A Minibinder for a Phosphoribosyltransferase Domain, Swap by Swap

The target is a phosphoribosyltransferase domain-containing protein from Actinomycetaceae.

Target sequence: MPMRLISLGEYEGALRRIILTAKHDRANNLQGWLLQAGGSLAKGWLTRRTVVDVPLAGSPLLIVPVPSQWTRWWRGLMVTPHIARGFASHLEAEGIDVMVAPVLTKAWGSTQAGKSGAQRRARSNTVSALVDLRGAQCILVDDVVTTGATMLACRRAVEYAGGHCFVGVSLADVHNCRPLK

Starting binder sequence: EEKFVFVRARPSSKGRIYDAIALILLELYAKLADSDDGDDDEVEIVSSLISRVFSLYLKNSESNFEEV

Predicted starting complex, target first:
């Protein structure tokens, strides 16, 4: 079953520019915008969700940031955690019991892997859960989705750990859906 | 292969105006943030304006998420 990926728009124009600016904003002056953008994604999900997107009663709902490369966690270019916090805050304001749960990490991929397609797919699945996720329902959060390979790896990591990942959100995507000529 | 369904906010007709204003403010922000003449108060004011413009953009889009 395909995973629904929700974004504010294409990675272009002002949306592309503000995302790039936020990633390089050492003074973190755009944190307010990131929180607000996360909240807008939550509102969008709430207005568009279906039966398959609805969390089961009594199950925890986790807002799970897609893990970043190690260079981001130590330099303060932390766009995704602010998006996740804004998303979770909006849901909390709507009375939904949620938490931001950074439970995924990127494993350092093997460089001695063979050259087969199976080895390349194994490398794309280098995301691991840090804890057991049995019974958890997860929403993945990222800044920009391109091919979706990272989102898929995160979904697999959540499901391998016993959780259920049913939707992903990002500020922007690059999926081209204008094939009308 | 189809592994995802993409859903996007669709901007209103006002979205192009907000987009243009946001680009001007983002250019000003970049100049102030990298300048020796950049005042912390000016940078904060411009970043606040950027957030407000995007708020208007998103408010007009939030009820209009569609599959693409």
């Amino acid at each position: 079953m395909p995973m629904r990926l929700i974004s504010l728009g294409e990675y272009e124009g002002a949306l592309r520019r503000i995302i790039l600016t936020a990633k390089h904003d050492r003074a973190n002056n755009l944190q307010g915008w990131l929180l607000q953008a996360g909240g807008s994604l939550a509102k969008g999900w709430l207005t568009r969700r279906t039966v398959v997107d609805v969390p089961l009663a009594g199950s925890p709902l986790l807002i799970v940031p897609v893990p970043s490369q190690w260079t981001r966690w130590w330099r303060g270019l932390m766009v995704t955690p602010h998006i996740a916090r804004g998303f979770a805050s909006h849901l909390e304001a709507e009375g939904i019991d949620v938490m931001v749960a950074p439970v995924l990490t990127k494993a350092w991929g093997s460089t001695q892997a063979g050259k087969s397609g199976a080895q390349r797919r194994a490398r794309s699945n280098t995301v691991s859960a840090l804890v057991d996720l049995r019974g958890a329902q997860c929403i993945l959060v990222d800044d920009v989705v391109t091919t979706g390979a990272t989102m898929l790896a995160c979904r697999r990591a959540v499901e391998y750990a016993g959780g259920h990942c049913f939707v992903g959100v990002s500020l922007a995507d690059v999926h081209n859906c204008r094939p009308l000529k | 292969e189809e592994k995802f369904v993409f859903v996007r906010a669709r901007p209103s007709s006002k979205g192009r105006i907000y987009d243009a204003i946001a680009l001007i403010l983002l250019e000003l922000y970049a100049k102030l943030a990298d300048s020796d003449d950049g005042d912390d108060d000016e940078v904060e004011i411009v970043s606040s304006l950027i957030s407000r413009v995007f708020s208007l953009y998103l408010k007009n889009s939030e009820s209009n998420f569609e599959e693409v």

Every structure, gain, loss and neutral result described here is a computed estimate, not a measurement.

Trial 1. The swaps were A9L/E62D, on the binder's first strand and in the loop after its second helix. Together they are predicted to be helpful, a plain gain, and both were carried forward. Ala9 had touched the target's Leu8 and paired backbone to backbone with its Ser7; Leu9 kept both contacts. Glu62 had bonded to the target's Ser40 and Lys43, while Asp62 kept only a faint contact with Lys43. The larger greasy side chain at 9 probably suited Leu8 better, though the swaps were not separated.

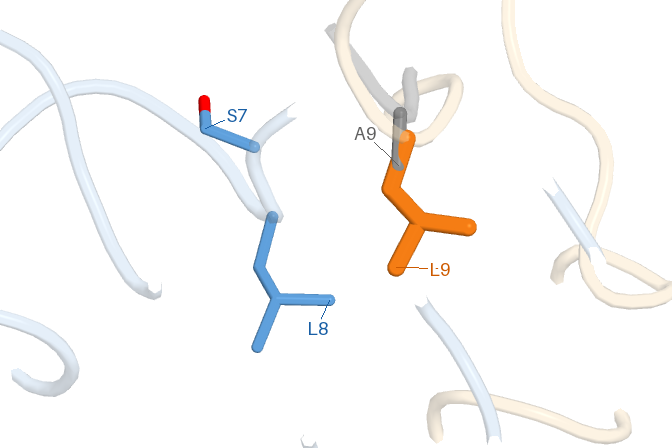
Close-up of A9L, with the old side chain gray, the new one orange, and the target's Ser7 and Leu8 blue. Here and below, any dashes link polar atoms that lie close in one sampled model; the description keeps to bonds found in a majority of the models.

Trial 2. Next came E27F/L58F, one swap on each binder helix. The predicted loss was large, and the current lead stayed put. Glu27 had made a slight contact with the target's Arg17, and Leu58 had rested against Gln36 and Ser40. With both changed, the model found no reliable placement, so there were no new contacts to read. Phe27 gave up a negative charge near Arg17, which may have contributed.

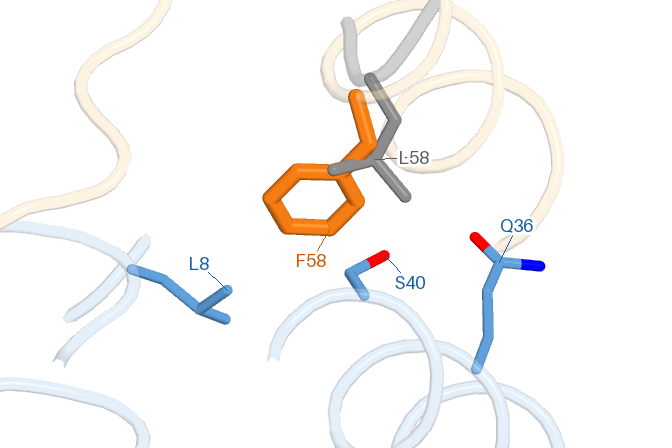
Close-up of L58F, with the target's Leu8, Gln36 and Ser40.

Trial 3. This trial made F6N/V7S on the first strand and F65I on the second. It ranked far worse than the current lead, which was kept. Phe6 had touched the target's Leu5, Asp173 and His175. Val7 had covered Ile6, and Phe65 had spread over Ile6, Leu8, Ser40, Leu41 and Gly44. None of the three new residues was placed reliably. Each swap trimmed greasy bulk, a likely handicap on this surface, but the blame cannot be divided.

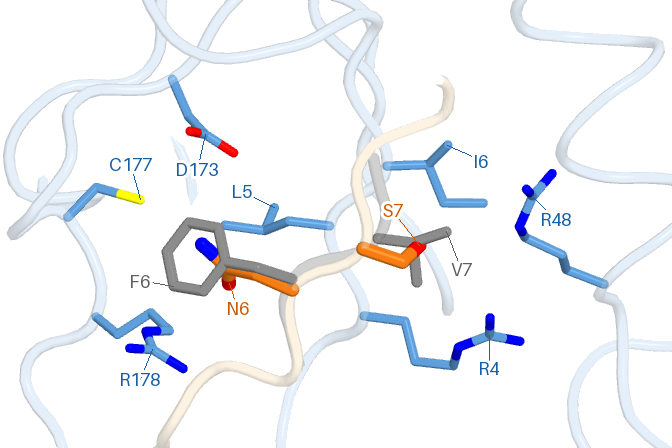
Close-up of V7S and F6N, with the target's Arg4, Leu5, Ile6, Arg48, Asp173, Cys177 and Arg178.

Trial 4. L58Q/V68Y changed the second helix and the binder's last residue. Predicted affinity was much lower, so neither swap was kept. Tyr68 actually gained contacts, bonding to the target's Asp173 and touching His175 and Cys177, where Val68 had held nothing steadily. Gln58, however, met Leu8 and Ser40 only faintly, and the binder's Phe54 lost Leu8, Gln36 and Ala37. Polar Gln was perhaps a poorer fit than greasy Leu.

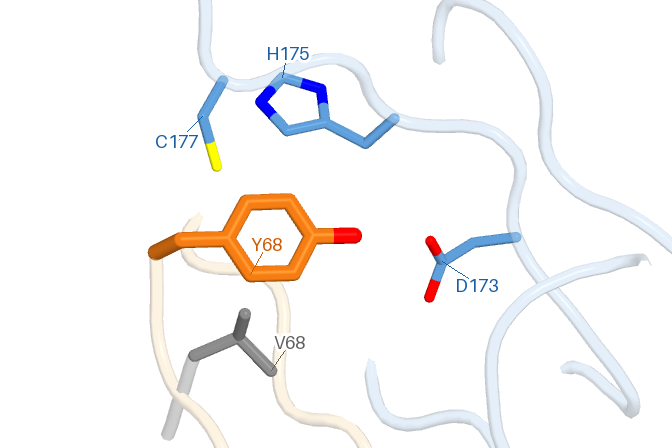
Close-up of V68Y, with the target's Asp173, His175 and Cys177.

Trial 5. R8E/L26F/S51T touched the first strand and both helices. The predicted effect was strongly negative, and the current lead stood. Arg8 had formed salt bridges with the target's Glu10 and Asp173. Leu26 had covered Arg17, Ile18 and Thr21, and the Ser51 side chain had bonded to the backbone of Trp33. All three replacements lacked a reliable placement. Glu8 would bring a negative charge to two acids, so repulsion is a reasonable suspect among the three.

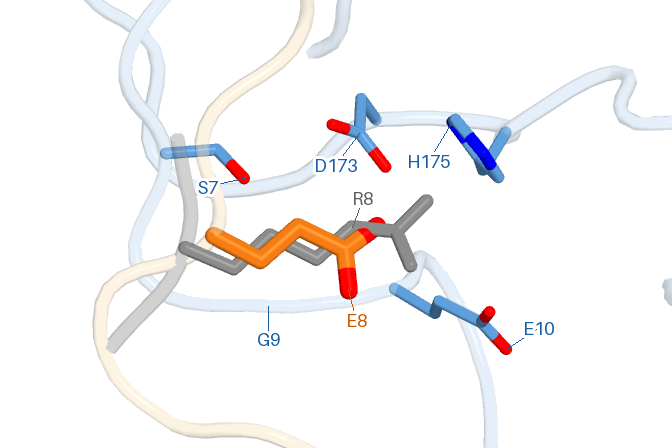
Close-up of R8E, with the target's Ser7, Gly9, Glu10, Asp173 and His175.

Trial 6. L9A/L58K returned strand position 9 to its starting residue and put a charge on the second helix. The pair is predicted to be very harmful, and it was dropped. Leu9 had sat against the target's Leu8, and Leu58 against Gln36 and Ser40; afterwards neither position was modelled with confidence. Since the starting design also carried Ala9, charged Lys58 may account for much of the damage, though no trial isolated it.

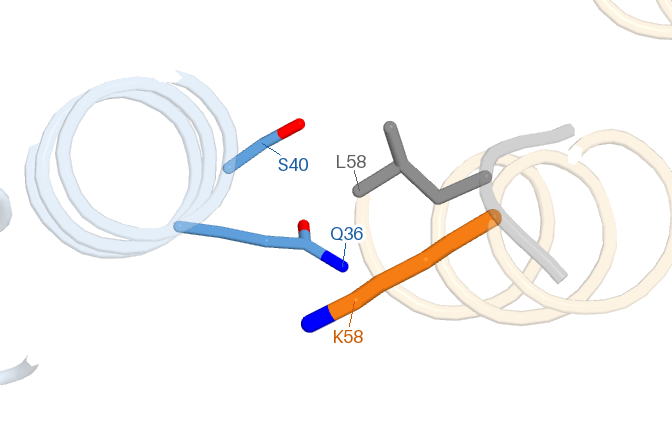
Close-up of L58K, laid onto the earlier design's pose, with the target's Gln36 and Ser40.

Trial 7. The swaps were R8A on the first strand, E27R on the first helix and F54I on the second. This design ranked far worse, leaving the current lead in place. Arg8 lost its salt bridges to the target's Glu10 and Asp173, and Phe54 its contacts with Leu8, Trp33, Gln36 and Ala37. No dependable pose replaced them. Uncharged Ala8 had nothing to offer the two acids, one plausible cause among three.

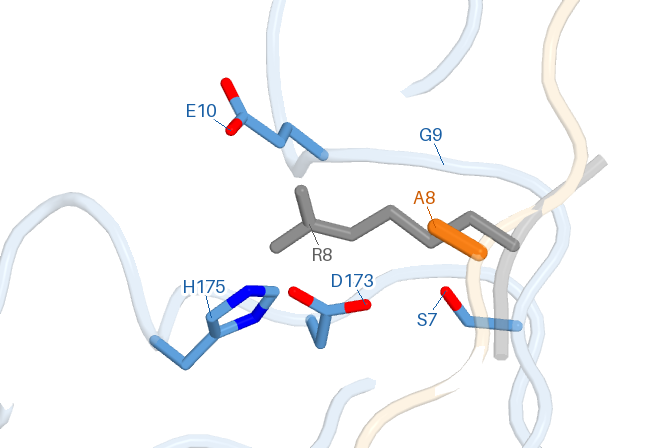
Close-up of R8A, with the target's Ser7, Gly9, Glu10, Asp173 and His175.

Trial 8. L9F/D19R enlarged a strand residue and reversed a charge on the first helix. A large loss was predicted, and both swaps were set aside. Phe9 kept Leu9's contacts with the target's Ser7 and Leu8 and added Ser40, Leu41 and Gly44. Elsewhere, Arg19 made a weaker contact with Ala14 than Asp19 had, Leu23 let go of Arg17, and Phe54 let go of Leu8. The bulkier ring may have disturbed its neighbors.

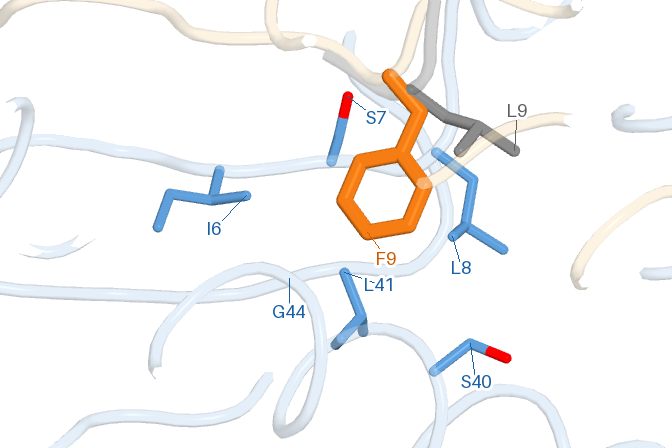
Close-up of L9F, with the target's Ile6, Ser7, Leu8, Ser40, Leu41 and Gly44.

Trial 9. F6R/V7I altered two neighbors on the first strand. Predicted affinity was higher, a plain gain, and the pair joined the current lead. Phe6 had touched the target's Leu5, Asp173 and His175; Arg6 instead formed a salt bridge with Asp173. Ile7 kept Val7's backbone bonds to Leu5 and Ser7 and its contact with Ile6, and added Arg48. Opposite charges at Arg6 and Asp173 offer a likely reason, but Ile7 may have helped too.

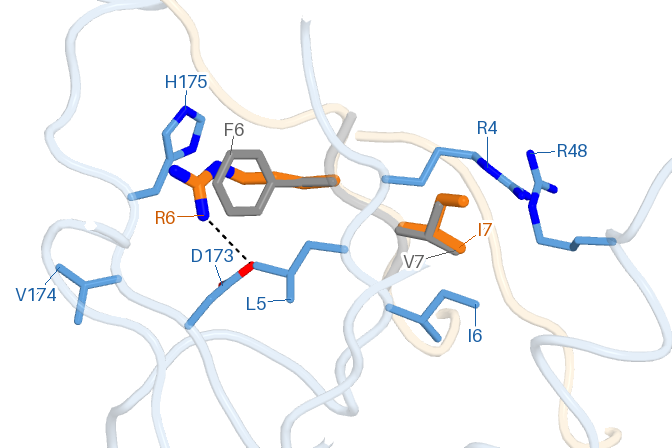
Close-up of V7I and F6R, with the target's Arg4, Leu5, Ile6, Arg48, Asp173, Val174 and His175.

Trial 10. V5I/S47V went onto the first strand and second helix. The pair is predicted to be harmless, neither better nor worse, and was not carried forward. Ile5 kept every contact of Val5: the target's Pro2 and Arg4, plus backbone bonds to Met3 and Leu5. Val47 still touched Asn29 but lost Ser47's side-chain bond to that residue's backbone. Val and Ile are similarly greasy, which may be why so little changed at position 5.

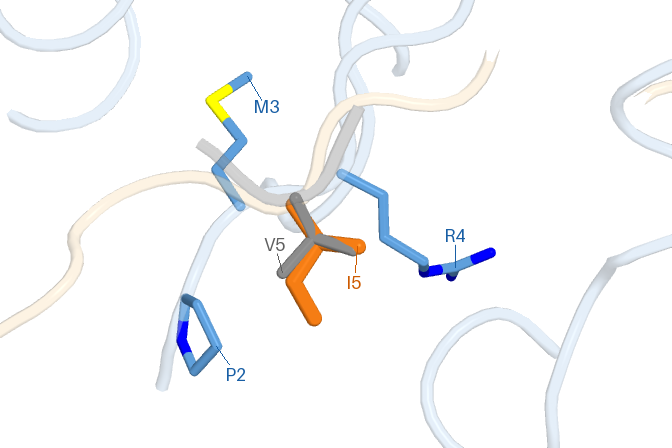
Close-up of V5I, with the target's Pro2, Met3 and Arg4.

Trial 11. R8H/E44S combined a first-strand swap with one on the second helix. The design ranked level with the current lead, which stayed as it was. Arg8's salt bridges to the target's Glu10 and Asp173 gave way to His8's hydrogen bonds with Ser7 and Asp173, and His8 still touched Gly9 and Glu10. Position 44 had no steady contact before or after. Those hydrogen bonds may have made up for the lost salt bridges.

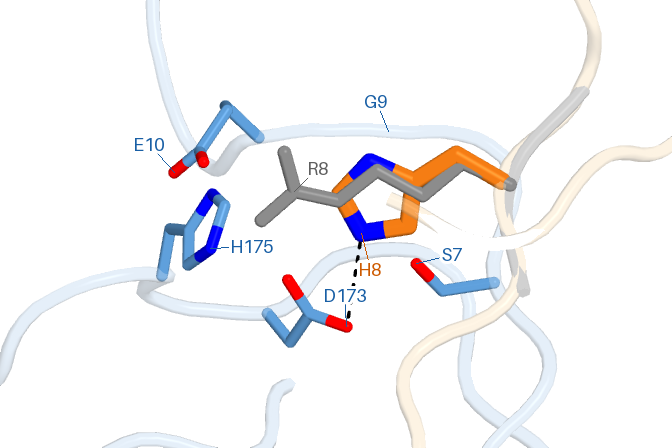
Close-up of R8H, with the target's Ser7, Gly9, Glu10, Asp173 and His175.

Trial 12. Y29F/S63Q changed the end of the first helix and the loop before the second strand. The predicted effect was neutral, and neither swap was adopted. Tyr29 had bonded to the target's Asp25 and touched Thr21, Asn29 and Leu30. Phe29, lacking the hydroxyl, lost that bond and met Thr21, His24, Arg26 and Ala27. Gln63 stayed against Lys43 and gained a bond to Ser40, which may have offset the loss.

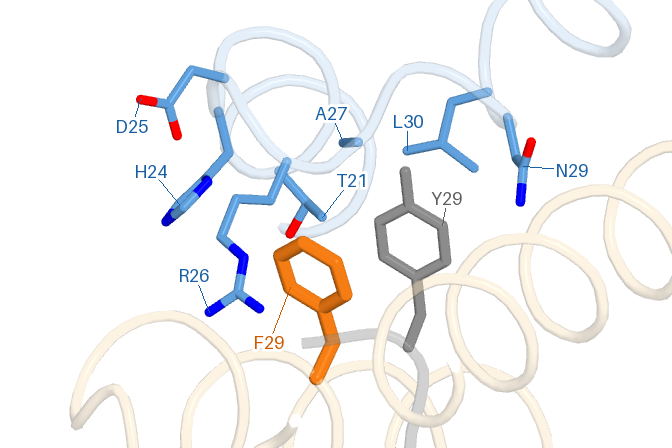
Close-up of Y29F, with the target's Thr21, His24, Asp25, Arg26, Ala27, Asn29 and Leu30.

Trial 13. I7S/L23Y paired a first-strand swap with one on the first helix. It is predicted to be very harmful, and the current lead was unchanged. Ser7 kept the backbone bonds to the target's Leu5 and Ser7 but lost Ile7's contacts with Ile6 and Arg48. Tyr23 gained a hydrogen bond to Arg17 while losing Ala14. A small polar Ser probably could not replace Ile's greasy cover, though Tyr23 may share the blame.

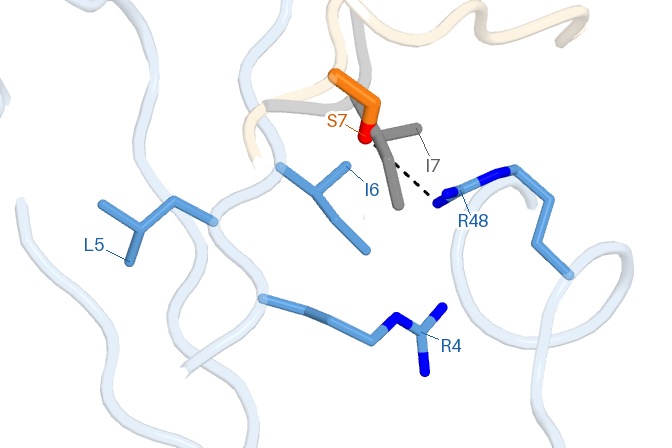
Close-up of I7S, with the target's Arg4, Leu5, Ile6 and Arg48.

Trial 14. V5I/R8H/S47V brought together swaps seen in trials 10 and 11. The trio ranked better, a plain predicted gain, and all three were carried forward. Ile5 and Val47 made the same contacts as in trial 10, and His8 again bonded to the target's Ser7 and Asp173. Ser51 exchanged its side-chain bond to Trp33 for a backbone bond to Gln36. V5I/S47V had been neutral alone, as had R8H beside E44S; the contacts don't explain why the trio did better.

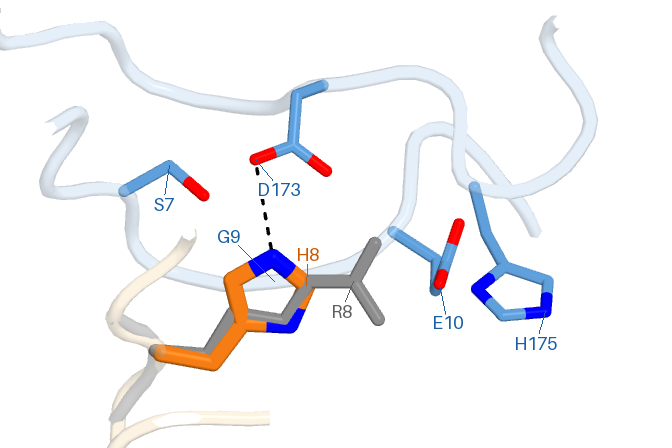
Close-up of R8H, with the target's Ser7, Gly9, Glu10, Asp173 and His175.

Trial 15. D19S/Y57W made one swap on each helix. No real change was predicted, and the current lead held. Ser19 met the target's Ala14 more faintly than Asp19 had. Trp57 reached Leu8, where Tyr57 had held nothing steadily, yet the binder's Leu9 lost its backbone bond to Ser7. The large, greasy Trp may have balanced the losses.

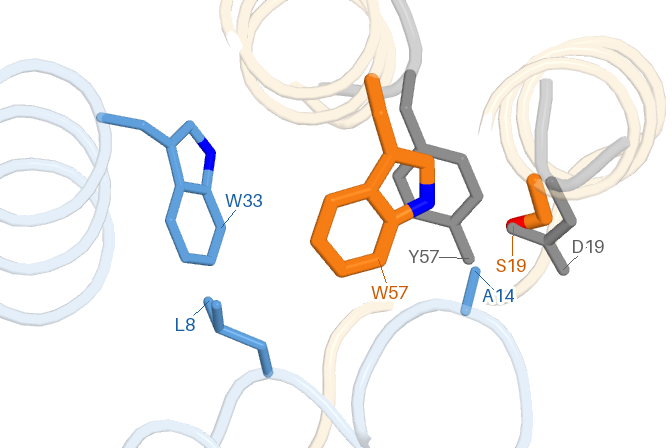
Close-up of D19S and Y57W, with the target's Leu8, Ala14 and Trp33.

Trial 16. E2A/L26M changed the binder's leading loop and its first helix. Predicted affinity was far lower, and both swaps were left out. Met26 still covered the target's Arg17, Ile18 and Thr21, just as Leu26 had, and position 2 kept its slight contact with Pro2. Nearby, Tyr29 lost Asp25 and Leu23 lost Arg17. These modest shifts don't account for so large a loss.

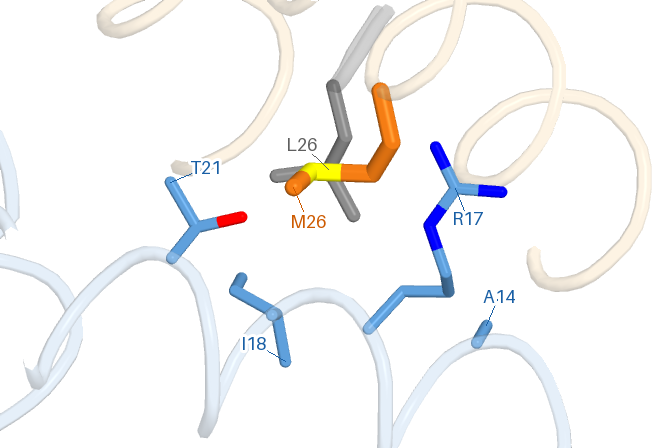
Close-up of L26M, with the target's Ala14, Arg17, Ile18 and Thr21.

Trial 17. L23D/S51A again involved both helices. The predicted loss was large, so the current lead remained. Asp23 formed a salt bridge with the target's Arg17 but gave up Leu23's contact with Ala14. Ala51 kept only a faint touch on Gln36, without Ser51's backbone bond. The contacts alone don't show which swap did the harm.

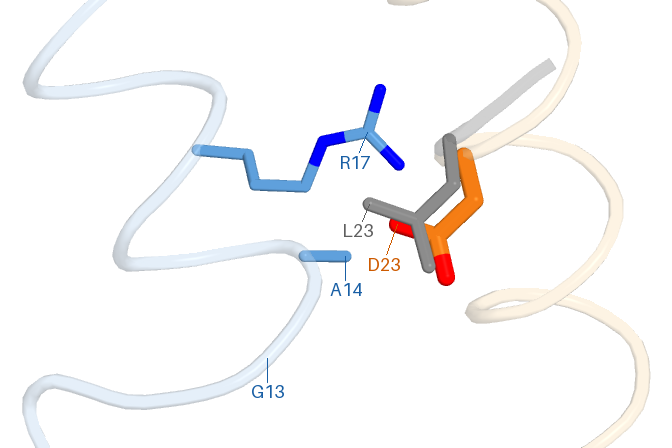
Close-up of L23D, with the target's Gly13, Ala14 and Arg17.

Trial 18. L23D/Y57W kept the Asp from trial 17 but gave it a different partner. This pair is predicted to be harmless, on a par with the current lead, and was not adopted. Asp23 again paired with the target's Arg17, a match of opposite charges that may have paid for the lost greasy contact. Trp57 again touched Leu8. So Asp23 need not be ruinous, although Trp57 could have masked a cost.

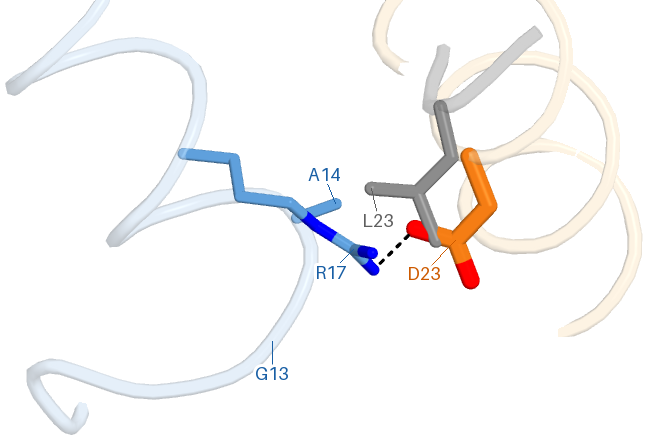
Close-up of L23D, with the target's Gly13, Ala14 and Arg17.

The best design overall was therefore the lead set in trial 14, carrying V5I/F6R/V7I/R8H/A9L/S47V/E62D. It is predicted to rank far better than the start.

Final binder sequence: EEKFIRIHLRPSSKGRIYDAIALILLELYAKLADSDDGDDDEVEIVVSLISRVFSLYLKNSDSNFEEV

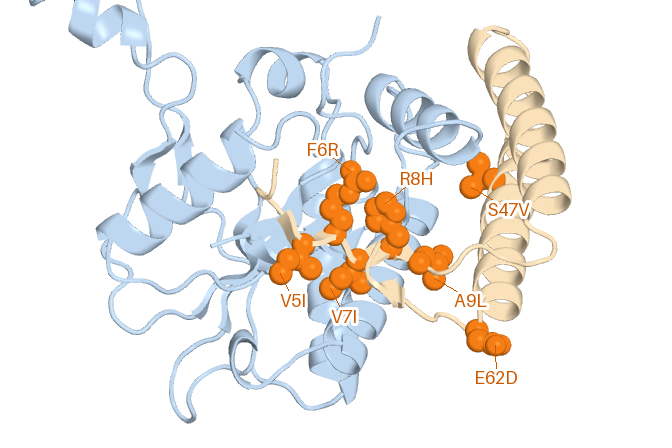
The whole final complex, with the target pale blue, the binder pale orange, and the side chains that differ from the start as orange spheres.

What does this target want from a binder? The predictions favor a first strand that pairs with the target's Met3, Leu5 and Ser7. Within it, positions 5 and 7 suit Val or Ile; both designs with Ser7 ranked far worse, always with other swaps present. Position 6 did well as Arg facing Asp173, and position 8 as Arg or His near Glu10 and Asp173. Glu or Ala at 8 appeared only in designs that did badly. Position 9 favored Leu, with Ala and Phe both found in losing pairs.

On the helices, the predictions favor keeping Leu26 over Arg17, Ile18 and Thr21, Phe54 against Leu8 and Trp33, and Leu58 by Ser40. Phe, Gln and Lys at 58 all came with large losses, but never alone. Ser51 is also safer left as it is. Position 23 is more open: Leu works, and Asp can pair with Arg17 in the right company. Position 29 accepted Tyr or Phe. On the second strand, Phe65 covers Ile6, Leu41 and Gly44, and its one replacement, Ile, fell in a losing trio. Above all, avoid negative charge beside Glu10 and Asp173, and be wary of trading away the greasy cover. New contacts alone did not guarantee a better prediction.